# Flavin prenyltransferase UbiX: substitutions in a designed minibinder

The target is flavin prenyltransferase UbiX from Thermoproteota.

Target sequence: MLLRGRRVLVAITGASGVIYGARLVAHLAKRGLLEAVIYTPSALIVAREEGIDLEKFIKGLGVPAYLSTRLDAPYASSSRAPWAMVVAPCSMKTLAALAHGYSDNLVTRAALAVLRLGRKLVLVVRETPLGKAELRNMLLAAENGAIILPAAPAFYTRPRTLSDIVDFVVGKILDVLGIEHSLYQRWRGYSNSSSPK

Starting binder sequence: SDLLDEGLAHARRLAERAEATDDDAEVEDLAQQVLHIGADLFALQVDDPDSPDYEEAHEGYKRFIRIALEIVEARRR

Predicted structure:
């Protein structure tokens, strides 16, 4: 049997945009690519403010799920590091911890293990405006090997709804992971072969 | 390559404007514009079927993060 370890660990932390994480895990689960979900206590609070019952939603996915305090979970060990990890949304607290190598909960332990093994770690950052400290942490985390993915629409997609914005951000996460999708209209995704000429 | 060069030139012009103003809100806005240029270019390069290496595209984005940081660090208090 060939290695089928192209499964993605998703962490949902306490920042605006829990919907990005929720939509991402739904798409990964449909594709059989979701390894597990980690979520923080703060993510539960933000999710309720955004109208999402995150624990009920995750329970319905049929994959393991862990609160970030579960240091007994498999992903606390680098021997269980996933093929890739996405932190969506990535709180400024989690960003700072990863920038400086703090390994204080399951999210940061798993993420740092992914970095040490040279695997993809994607941090979806939605905080604006960004001050000096946040920019410094973004740069340092990127220099440590994390992929900083801003949760912002690109103008060329011309989003008309919140769902369009979410689809664009999730689609770019999938792009970075090398996972095929059709969540947004690509700039060069189609030639103009429909041209009458 | 040409898009990255053009984006960096644009970001440097924004940095020059940031040095010319003493309006902290304008400095913050200019830094955000630099980040947005970098984010758009990263998204386009990752989407490019002829250039699959996200690592190279992300190295480009890091340069825009660095320019944005320089903008906010240069501000007088």
């Amino acid at each position: 049997m060939l290695l089928r370890g192209r499964r993605v660990l998703v962490a949902i932390t306490g920042a605006s945009g829990v919907i990005y994480g929720a939509r991402l895990v739904a798409h990964l689960a449909k594709r059989g690519l979701l390894e597990a979900v980690i979520y923080t206590p703060s993510a539960l609070i933000v999710a309720r403010e955004e109208g999402i019952d995150l624990e009920k939603f995750i329970k319905g996915l049929g994959v393991p799920a862990y609160l970030s305090t579960r240091l007994d979970a498999p992903y606390a060990s680098s021997s269980r590091a996933p093929w890739a990890m996405v932190v969506a949304p990535c709180s400024m607290k989690t960003l700072a911890a990863l920038a400086h190598g703090y390994s204080d909960n399951l999210v940061t332990r798993a993420a740092l293990a992914v970095l040490r093994l040279g695997r993809k770690l994607v941090l979806v950052v939605r905080e604006t405006p960004l001050g000096k400290a946040e920019l410094r942490n973004m740069l340092l985390a990127a220099e440590n090997g994390a992929i900083i993915l801003p949760a912002a629409p690109a103008f060329y997609t011309r989003p008309r709804t919140l769902s369009d914005i979410v689809d664009f951000v999730v689609g770019k996460i999938l792009d970075v992971l090398g996972i095929e999708h059709s969540l947004y209209q690509r700039w060069r995704g189609y030639s103009n072969s429909s041209s009458p000429k | 390559s040409d898009l990255l060069d053009e984006g960096l030139a644009h970001a440097r012009r924004l940095a020059e404007r940031a040095e010319a103003t003493d309006d902290d809100a304008e400095v913050e806005d200019l830094a955000q514009q630099v980040l947005h240029i970098g984010a758009d270019l990263f998204a386009l390069q990752v989407d490019d079927p002829d250039s699959p290496d996200y690592e190279e595209a992300h190295e480009g984005y890091k340069r825009f993060i660095r320019i944005a940081l320089e903008i906010v660090e240069a501000r007088r208090r």

The structures and binding effects described here are all computed estimates, not measurements, and only experiments could confirm them.

## D47T + D50V

What happens when two acidic residues of the binder are replaced together? D47, on helix 2, forms a salt bridge with the target's R186 and hydrogen-bonds to the backbone of W187, but it also sits close to the like-charged D175. D50 lies in the loop after helix 2 and has no steady target contact.

Result: The modelled interaction gets stronger, and both substitutions are carried forward. T47 now hydrogen-bonds to the target's Y156 and packs against Y184, while V50 still touches nothing steadily. Nearby, F42 gains contact with P150, and A43 loses a backbone hydrogen bond to K172. Removing the negative charge beside D175 may outweigh the lost salt bridge, though the two substitutions were not tested apart.

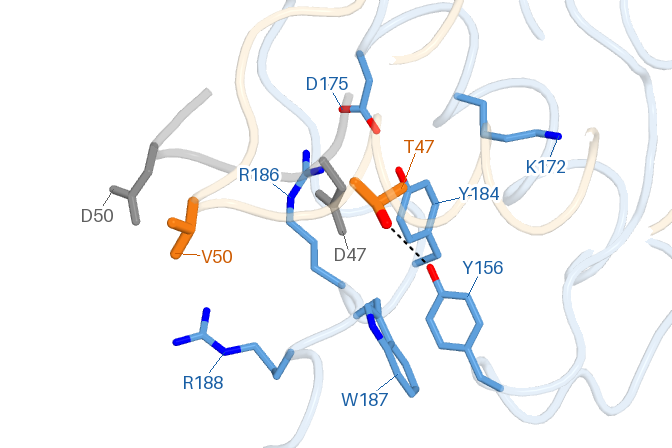
Close-up of D47T + D50V, with the old side chains in gray, the new ones in orange and the target's Y156, K172, D175, Y184, R186, W187 and R188 in blue. The close-ups each come from a single predicted structure, whose polar contacts are dashed; the discussion ignores those that don't recur across predictions.

## Q32S + A68V

Can one contact residue shrink while another grows? Q32, on helix 2, lightly touches the target's E127, T128 and L130. A68, on helix 3, packs against L135.

Result: This mutant is predicted to be strongly harmful, so the parent sequence stays as it was. S32 has no steady contact. V68 still meets L135, but L35 loses that same leucine, F42 loses P150 and L44 loses Y156. The larger valine may crowd its neighbours, although the loss of Q32 could also contribute.

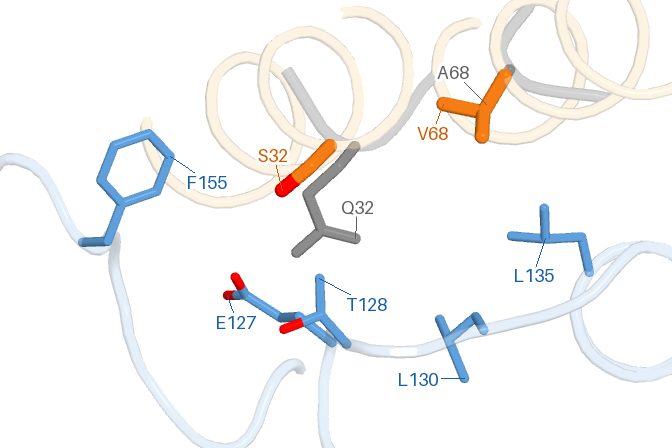
Close-up of Q32S + A68V, with the target's E127, T128, L130, L135 and F155 drawn.

## L44Y

Would an aromatic ring serve better than leucine at position 44? In the parent sequence, L44 on helix 2 packs against two aromatic residues of the target, Y156 and W187.

Result: The substitution is expected to reduce affinity and is dropped. Y44 keeps W187 but loses Y156. Further away, L35 loses L135 and Y54 loses V176. Tyrosine is bulkier than leucine and probably fits this spot less well.

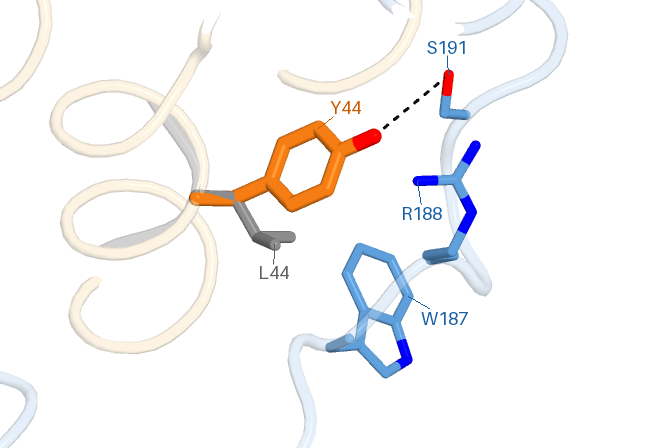
Close-up of L44Y, with the old binder laid onto the new pose and the target's W187, R188 and S191 drawn.

## Q32H + D48L

Do larger or greasier side chains help at the edges of the interface? Q32 brushes the target's E127, T128 and L130 from helix 2, and D48, in the loop that follows, makes slight contact with W187.

Result: The pair is predicted to be harmless, with no real change in either direction, and the parent sequence is kept. H32 packs against T128 and L48 packs against W187. These firmer contacts bring no predicted gain, perhaps because both positions are peripheral.

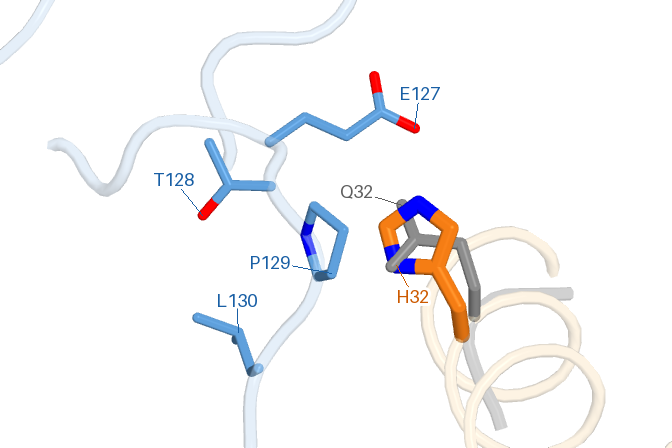
Close-up of Q32H, with the target's E127, T128, P129 and L130 drawn.

## R76K

Does it matter which positively charged residue sits at position 76? R76, near the end of helix 3, packs against the target's K132 despite the matching charge.

Result: The modelled interaction is essentially unchanged, and the substitution is not kept. K76 makes no steady contact. Since both residues are positive, neither can attract K132 through charge, which may be why the swap matters so little.

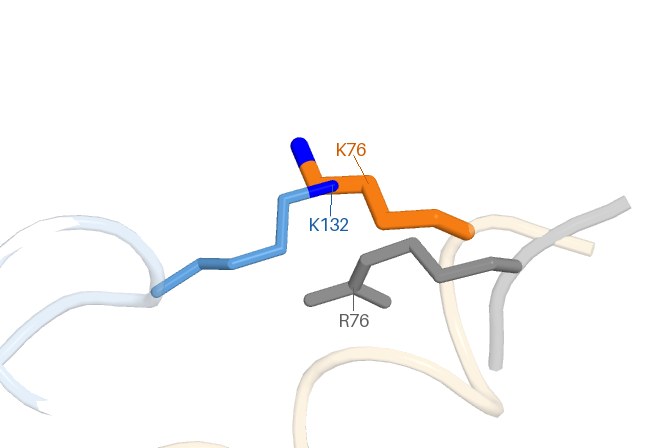
Close-up of R76K, with the target's K132 drawn.

## E28K + Y54F

What if one substitution reverses a charge and the other removes a hydroxyl? E28, on helix 2, lightly touches the target's L130. Y54, on helix 3, packs against K120, I147 and V176.

Result: The modelled interaction gets weaker, and neither substitution is retained. K28 has only light contact with P129 and L130, while F54 keeps K120 and I147 but loses V176. T47 also loses its hydrogen bond to Y156 and its packing on Y184, and A43 loses K172. Phenylalanine lacks tyrosine's polar hydroxyl, which may matter here, but the pair cannot show which substitution does the damage.

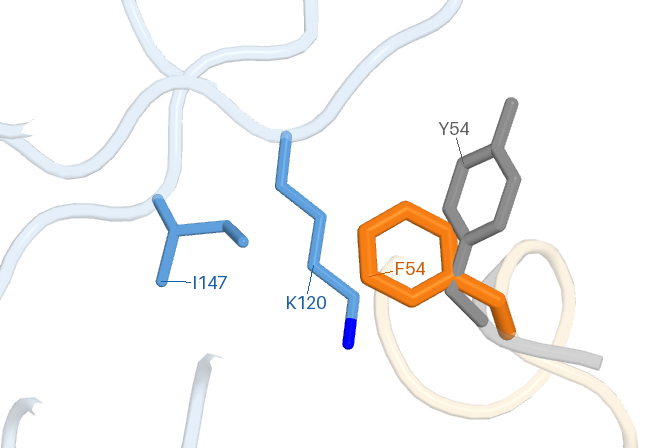
Close-up of Y54F, with the old binder laid onto the new pose and the target's K120 and I147 drawn.

## E28L + A31F

Can more hydrophobic surface on helix 2 strengthen the grip? E28 lightly touches the target's L130, and A31 has no steady contact.

Result: The mutant is expected to reduce affinity by a large margin, so the parent sequence stands. F31 does pack against L130 and L135, and H58 gains A142, but L28 touches L130 no more firmly than before and A68 loses L135. One possibility is that the large ring at position 31 takes up too much room, since a greasy contact helps only if the rest of the interface can accommodate it.

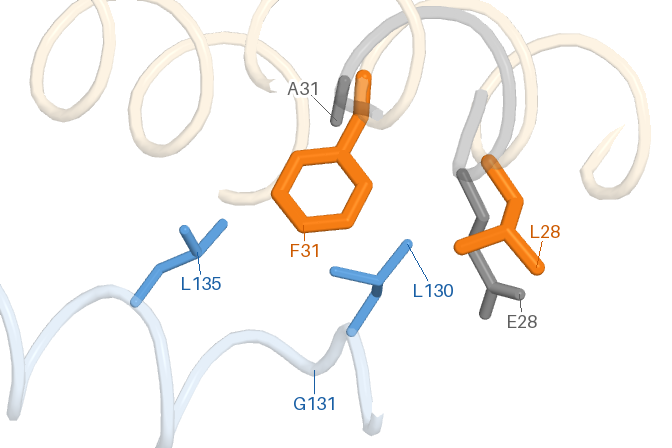
Close-up of E28L + A31F, with the target's L130, G131 and L135 drawn.

## Y61H

How does histidine compare with tyrosine in the middle of helix 3? Y61 packs against the target's I148 and P150.

Result: The substitution is predicted to be very helpful and joins the parent sequence. H61 packs against I147 and I148 and hydrogen-bonds to the backbone of I148. The whole pose shifts: H36 gains P150 and A152, and D40 forms a salt bridge with K172, while F42 gives up L149 and P150 and A43 gives up F168. Histidine's smaller polar ring probably suits this strand better than the bulkier tyrosine.

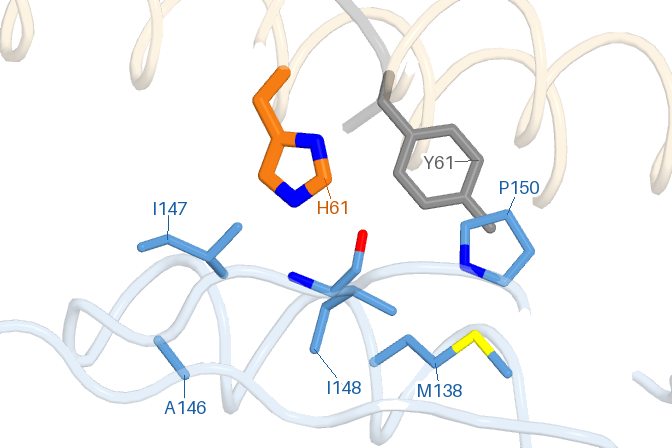
Close-up of Y61H, with the target's M138, A146, I147, I148 and P150 drawn.

## E6N + H36F

Is a nonpolar ring as good as histidine at position 36? H36, on helix 2, packs against the target's P150 and A152. The accompanying substitution is at E6 on helix 1, which lightly touches G189 and Y190.

Result: Little changes overall, and the mutant is not adopted. F36 keeps P150 but loses A152, and N6 has no steady contact. L3 and L44 both lose W187, and A43 loses K172. The contact list alone would suggest a loss, so it does not fully explain the neutral prediction.

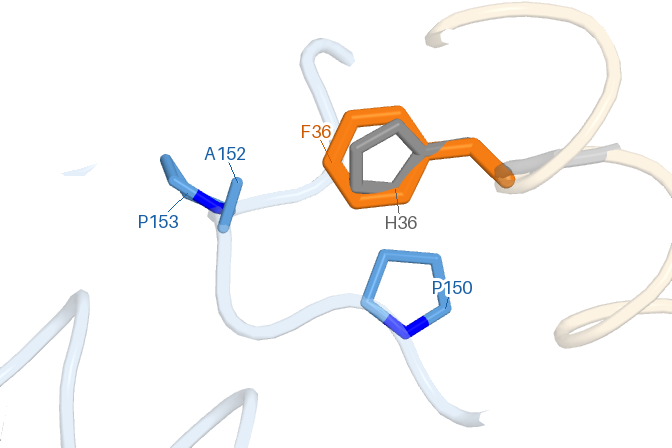
Close-up of H36F, with the target's P150, A152 and P153 drawn.

## D40L + H58L

Can leucine stand in for two polar residues? D40, on helix 2, forms a salt bridge with the target's K172. H58, on helix 3, packs against G145 and hydrogen-bonds to the backbone of A146.

Result: The modelled interaction gets much weaker, and both original residues stay. L40 only grazes K172, and L58 only grazes G145 and A146. Leucine can form neither a salt bridge nor a side-chain hydrogen bond, which probably explains the drop, though not how the blame divides.

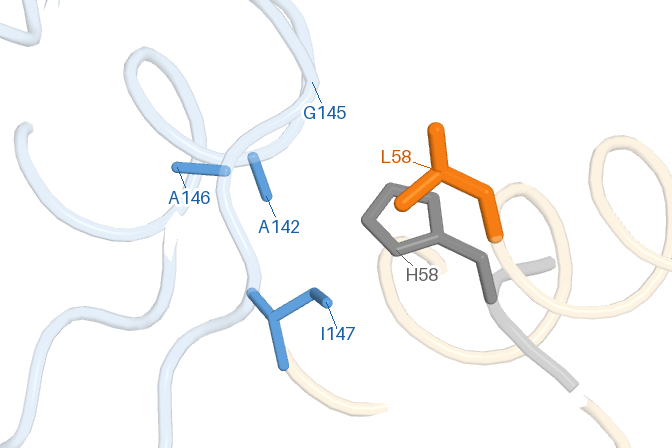
Close-up of H58L, with the target's A142, G145, A146 and I147 drawn.

## E6D + R66P

What does a proline do within helix 3? R66 packs against the target's L139 and forms a salt bridge with E143. On helix 1, E6 lightly touches G189 and Y190.

Result: The mutant is predicted to be harmful and is set aside. P66 still packs against L139 but loses the salt bridge, and D6 has no steady contact. Some contacts appear, including a hydrogen bond from H58 to the backbone of G145, while L3 loses W187 and A43 loses K172. Proline carries no charge to pair with E143 and tends to disrupt helices, so it is the likelier culprit.

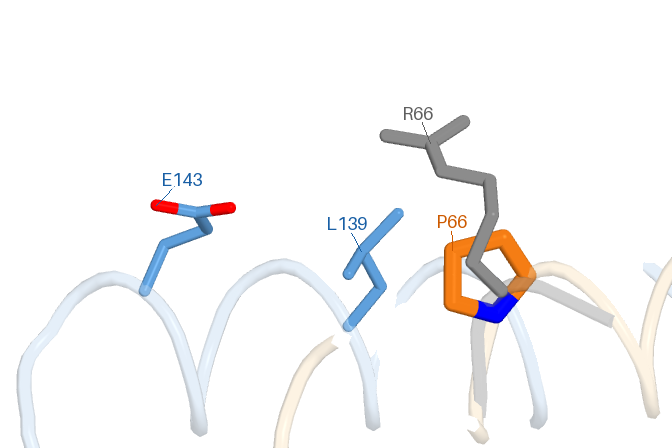
Close-up of R66P, with the target's L139 and E143 drawn.

## L69Y + E73Q

Can the end of helix 3 take a larger ring and a neutral side chain? L69 packs against the target's L135 and R136. E73 packs against K132 and forms a salt bridge with R136.

Result: This pair is expected to reduce affinity, so the parent sequence remains. Y69 touches the same two residues as before, whereas Q73 loses the salt bridge and only grazes K132. Losing a negative charge between two positive target residues is a plausible cause, but the tyrosine cannot be cleared.

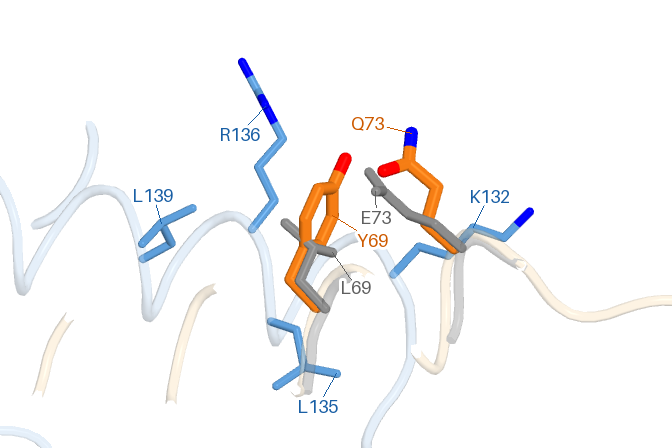
Close-up of L69Y + E73Q, with the target's K132, L135, R136 and L139 drawn.

## H36I + R76D

What if position 36 becomes aliphatic and position 76 becomes acidic? H36 packs against the target's P150 and A152. R76 has no steady contact in the current pose.

Result: The mutant is predicted to be helpful, and both substitutions are carried forward. I36 packs against P150, A152, A154 and F155, while D76 packs against K132 and forms a salt bridge with it. I37 also gains F155, and D40 gains A154 and a hydrogen bond to the backbone of F155. L3 loses W187 and R66 loses L139. Better hydrophobic contact and an opposite charge facing K132 both fit the gain, but their shares are unknown.

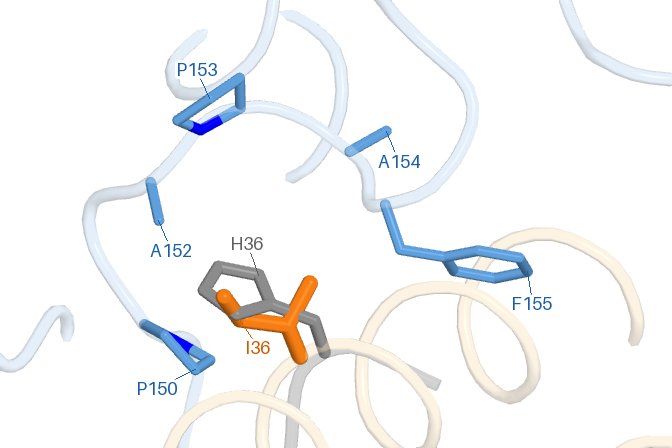
Close-up of H36I, with the target's P150, A152, P153, A154 and F155 drawn.

## T47D + I65S

Can aspartate return to position 47 while position 65 turns small and polar? T47 packs against the target's D175. I65, on helix 3, packs against M138, L139 and I148.

Result: The modelled interaction weakens greatly, and the parent sequence is unchanged. D47 makes only light contacts, with W83, K120, L177 and G178, and S65 keeps only L139. L35 also shifts from L130 and L135 to P150, and I36 loses F155. Serine offers little to a hydrophobic patch, and a negative charge suits the area around D175 poorly; either could contribute.

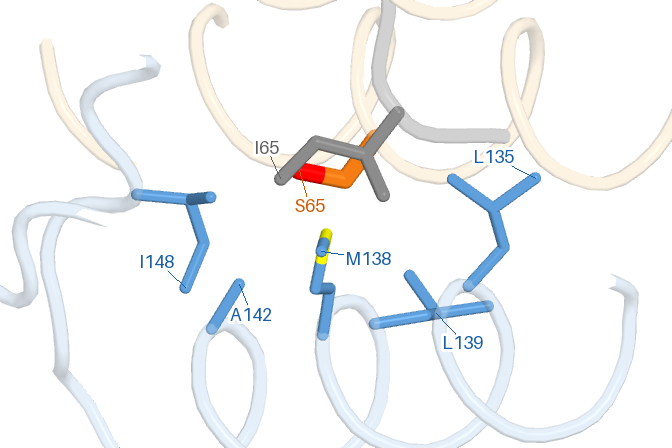
Close-up of I65S, with the target's L135, M138, L139, A142 and I148 drawn.

## I37L

Does the shape of the aliphatic side chain matter at position 37? I37, on helix 2, packs against the target's F155.

Result: No meaningful effect is predicted, and isoleucine stays. L37 has no steady contact, E28 loses L130 and D40 loses its packing on F155, while R66 regains L139. The two residues are similarly hydrophobic, and the F155 contact at this position seems to contribute little.

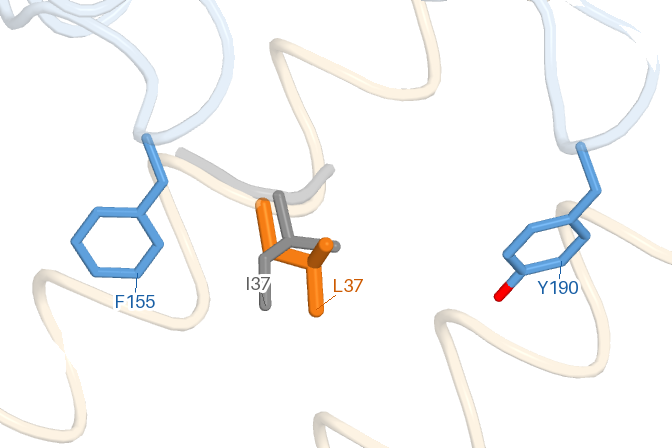
Close-up of I37L, with the target's F155 and Y190 drawn.

## I36F + I65M

Can both isoleucines give way to larger hydrophobic residues? I36 packs against the target's P150, A152, A154 and F155, and I65 against M138, L139 and I148.

Result: The mutant is predicted to be severely harmful and is not kept. F36 retains P150 and A152 but loses A154 and F155. M65 keeps all its contacts and adds A142. Meanwhile, I37 loses F155, and D40 loses A154 and its hydrogen bond to the F155 backbone. The losses cluster around position 36, where the bulkier ring may fit poorly, but methionine's part remains open.

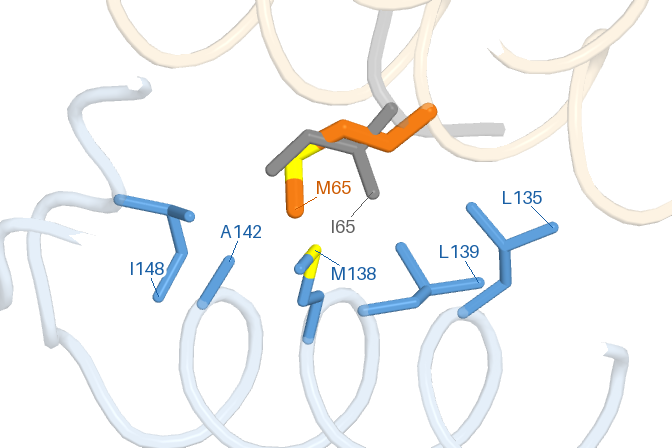
Close-up of I65M, with the target's L135, M138, L139, A142 and I148 drawn.

## The final sequence

Which sequence is best overall? It is the starting binder with D47T, D50V, Y61H, H36I and R76D, and its modelled interaction is much stronger than the original's.

Final binder sequence: SDLLDEGLAHARRLAERAEATDDDAEVEDLAQQVLIIGADLFALQVTDPVSPDYEEAHEGHKRFIRIALEIVEARDR

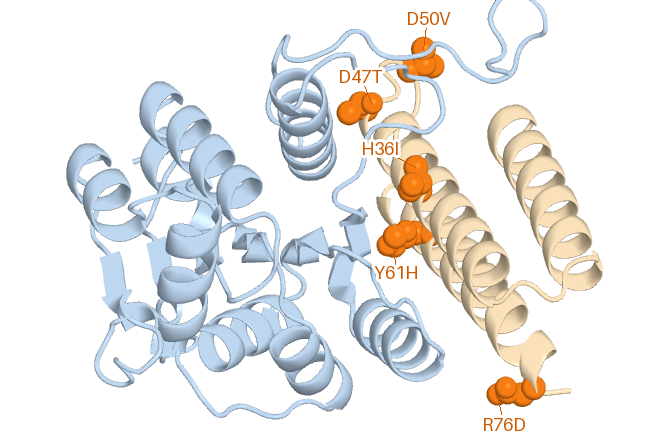
The whole final complex, with the target in pale blue, the binder in pale orange and the side chains that differ from the start shown as orange spheres.

## What does this target want from a binder?

The predictions favor polar side chains facing the target's strand around G145 to I148. Histidine at position 61 has the clearest support, because it was tested alone. H58 also appears valuable, though it was only replaced together with D40.

They favor compact hydrophobic residues where the helices meet greasy surface. Isoleucine looks best at position 36, beside P150, A152, A154 and F155, and at position 65, beside M138, L139 and I148, but every test at these positions was paired. Leucine is preferred to tyrosine at position 44, near W187, and that test was a single substitution.

Charges should oppose those of the target. D40 pairs with K172, R66 with E143, E73 with R136 and D76 with K132. Swapping arginine for lysine at position 76 changed nothing, which fits the idea that the sign of the charge matters there. Near D175, threonine at position 47 looks safer than aspartate, though both comparisons included a second substitution.

What should be avoided? The predictions warn against proline within helix 3 and, less certainly, against added bulk at positions 31 and 68. They also suggest that new contacts alone are a poor guide: F31 gained some in a much weaker mutant, while H32 and L48 gained some with no benefit.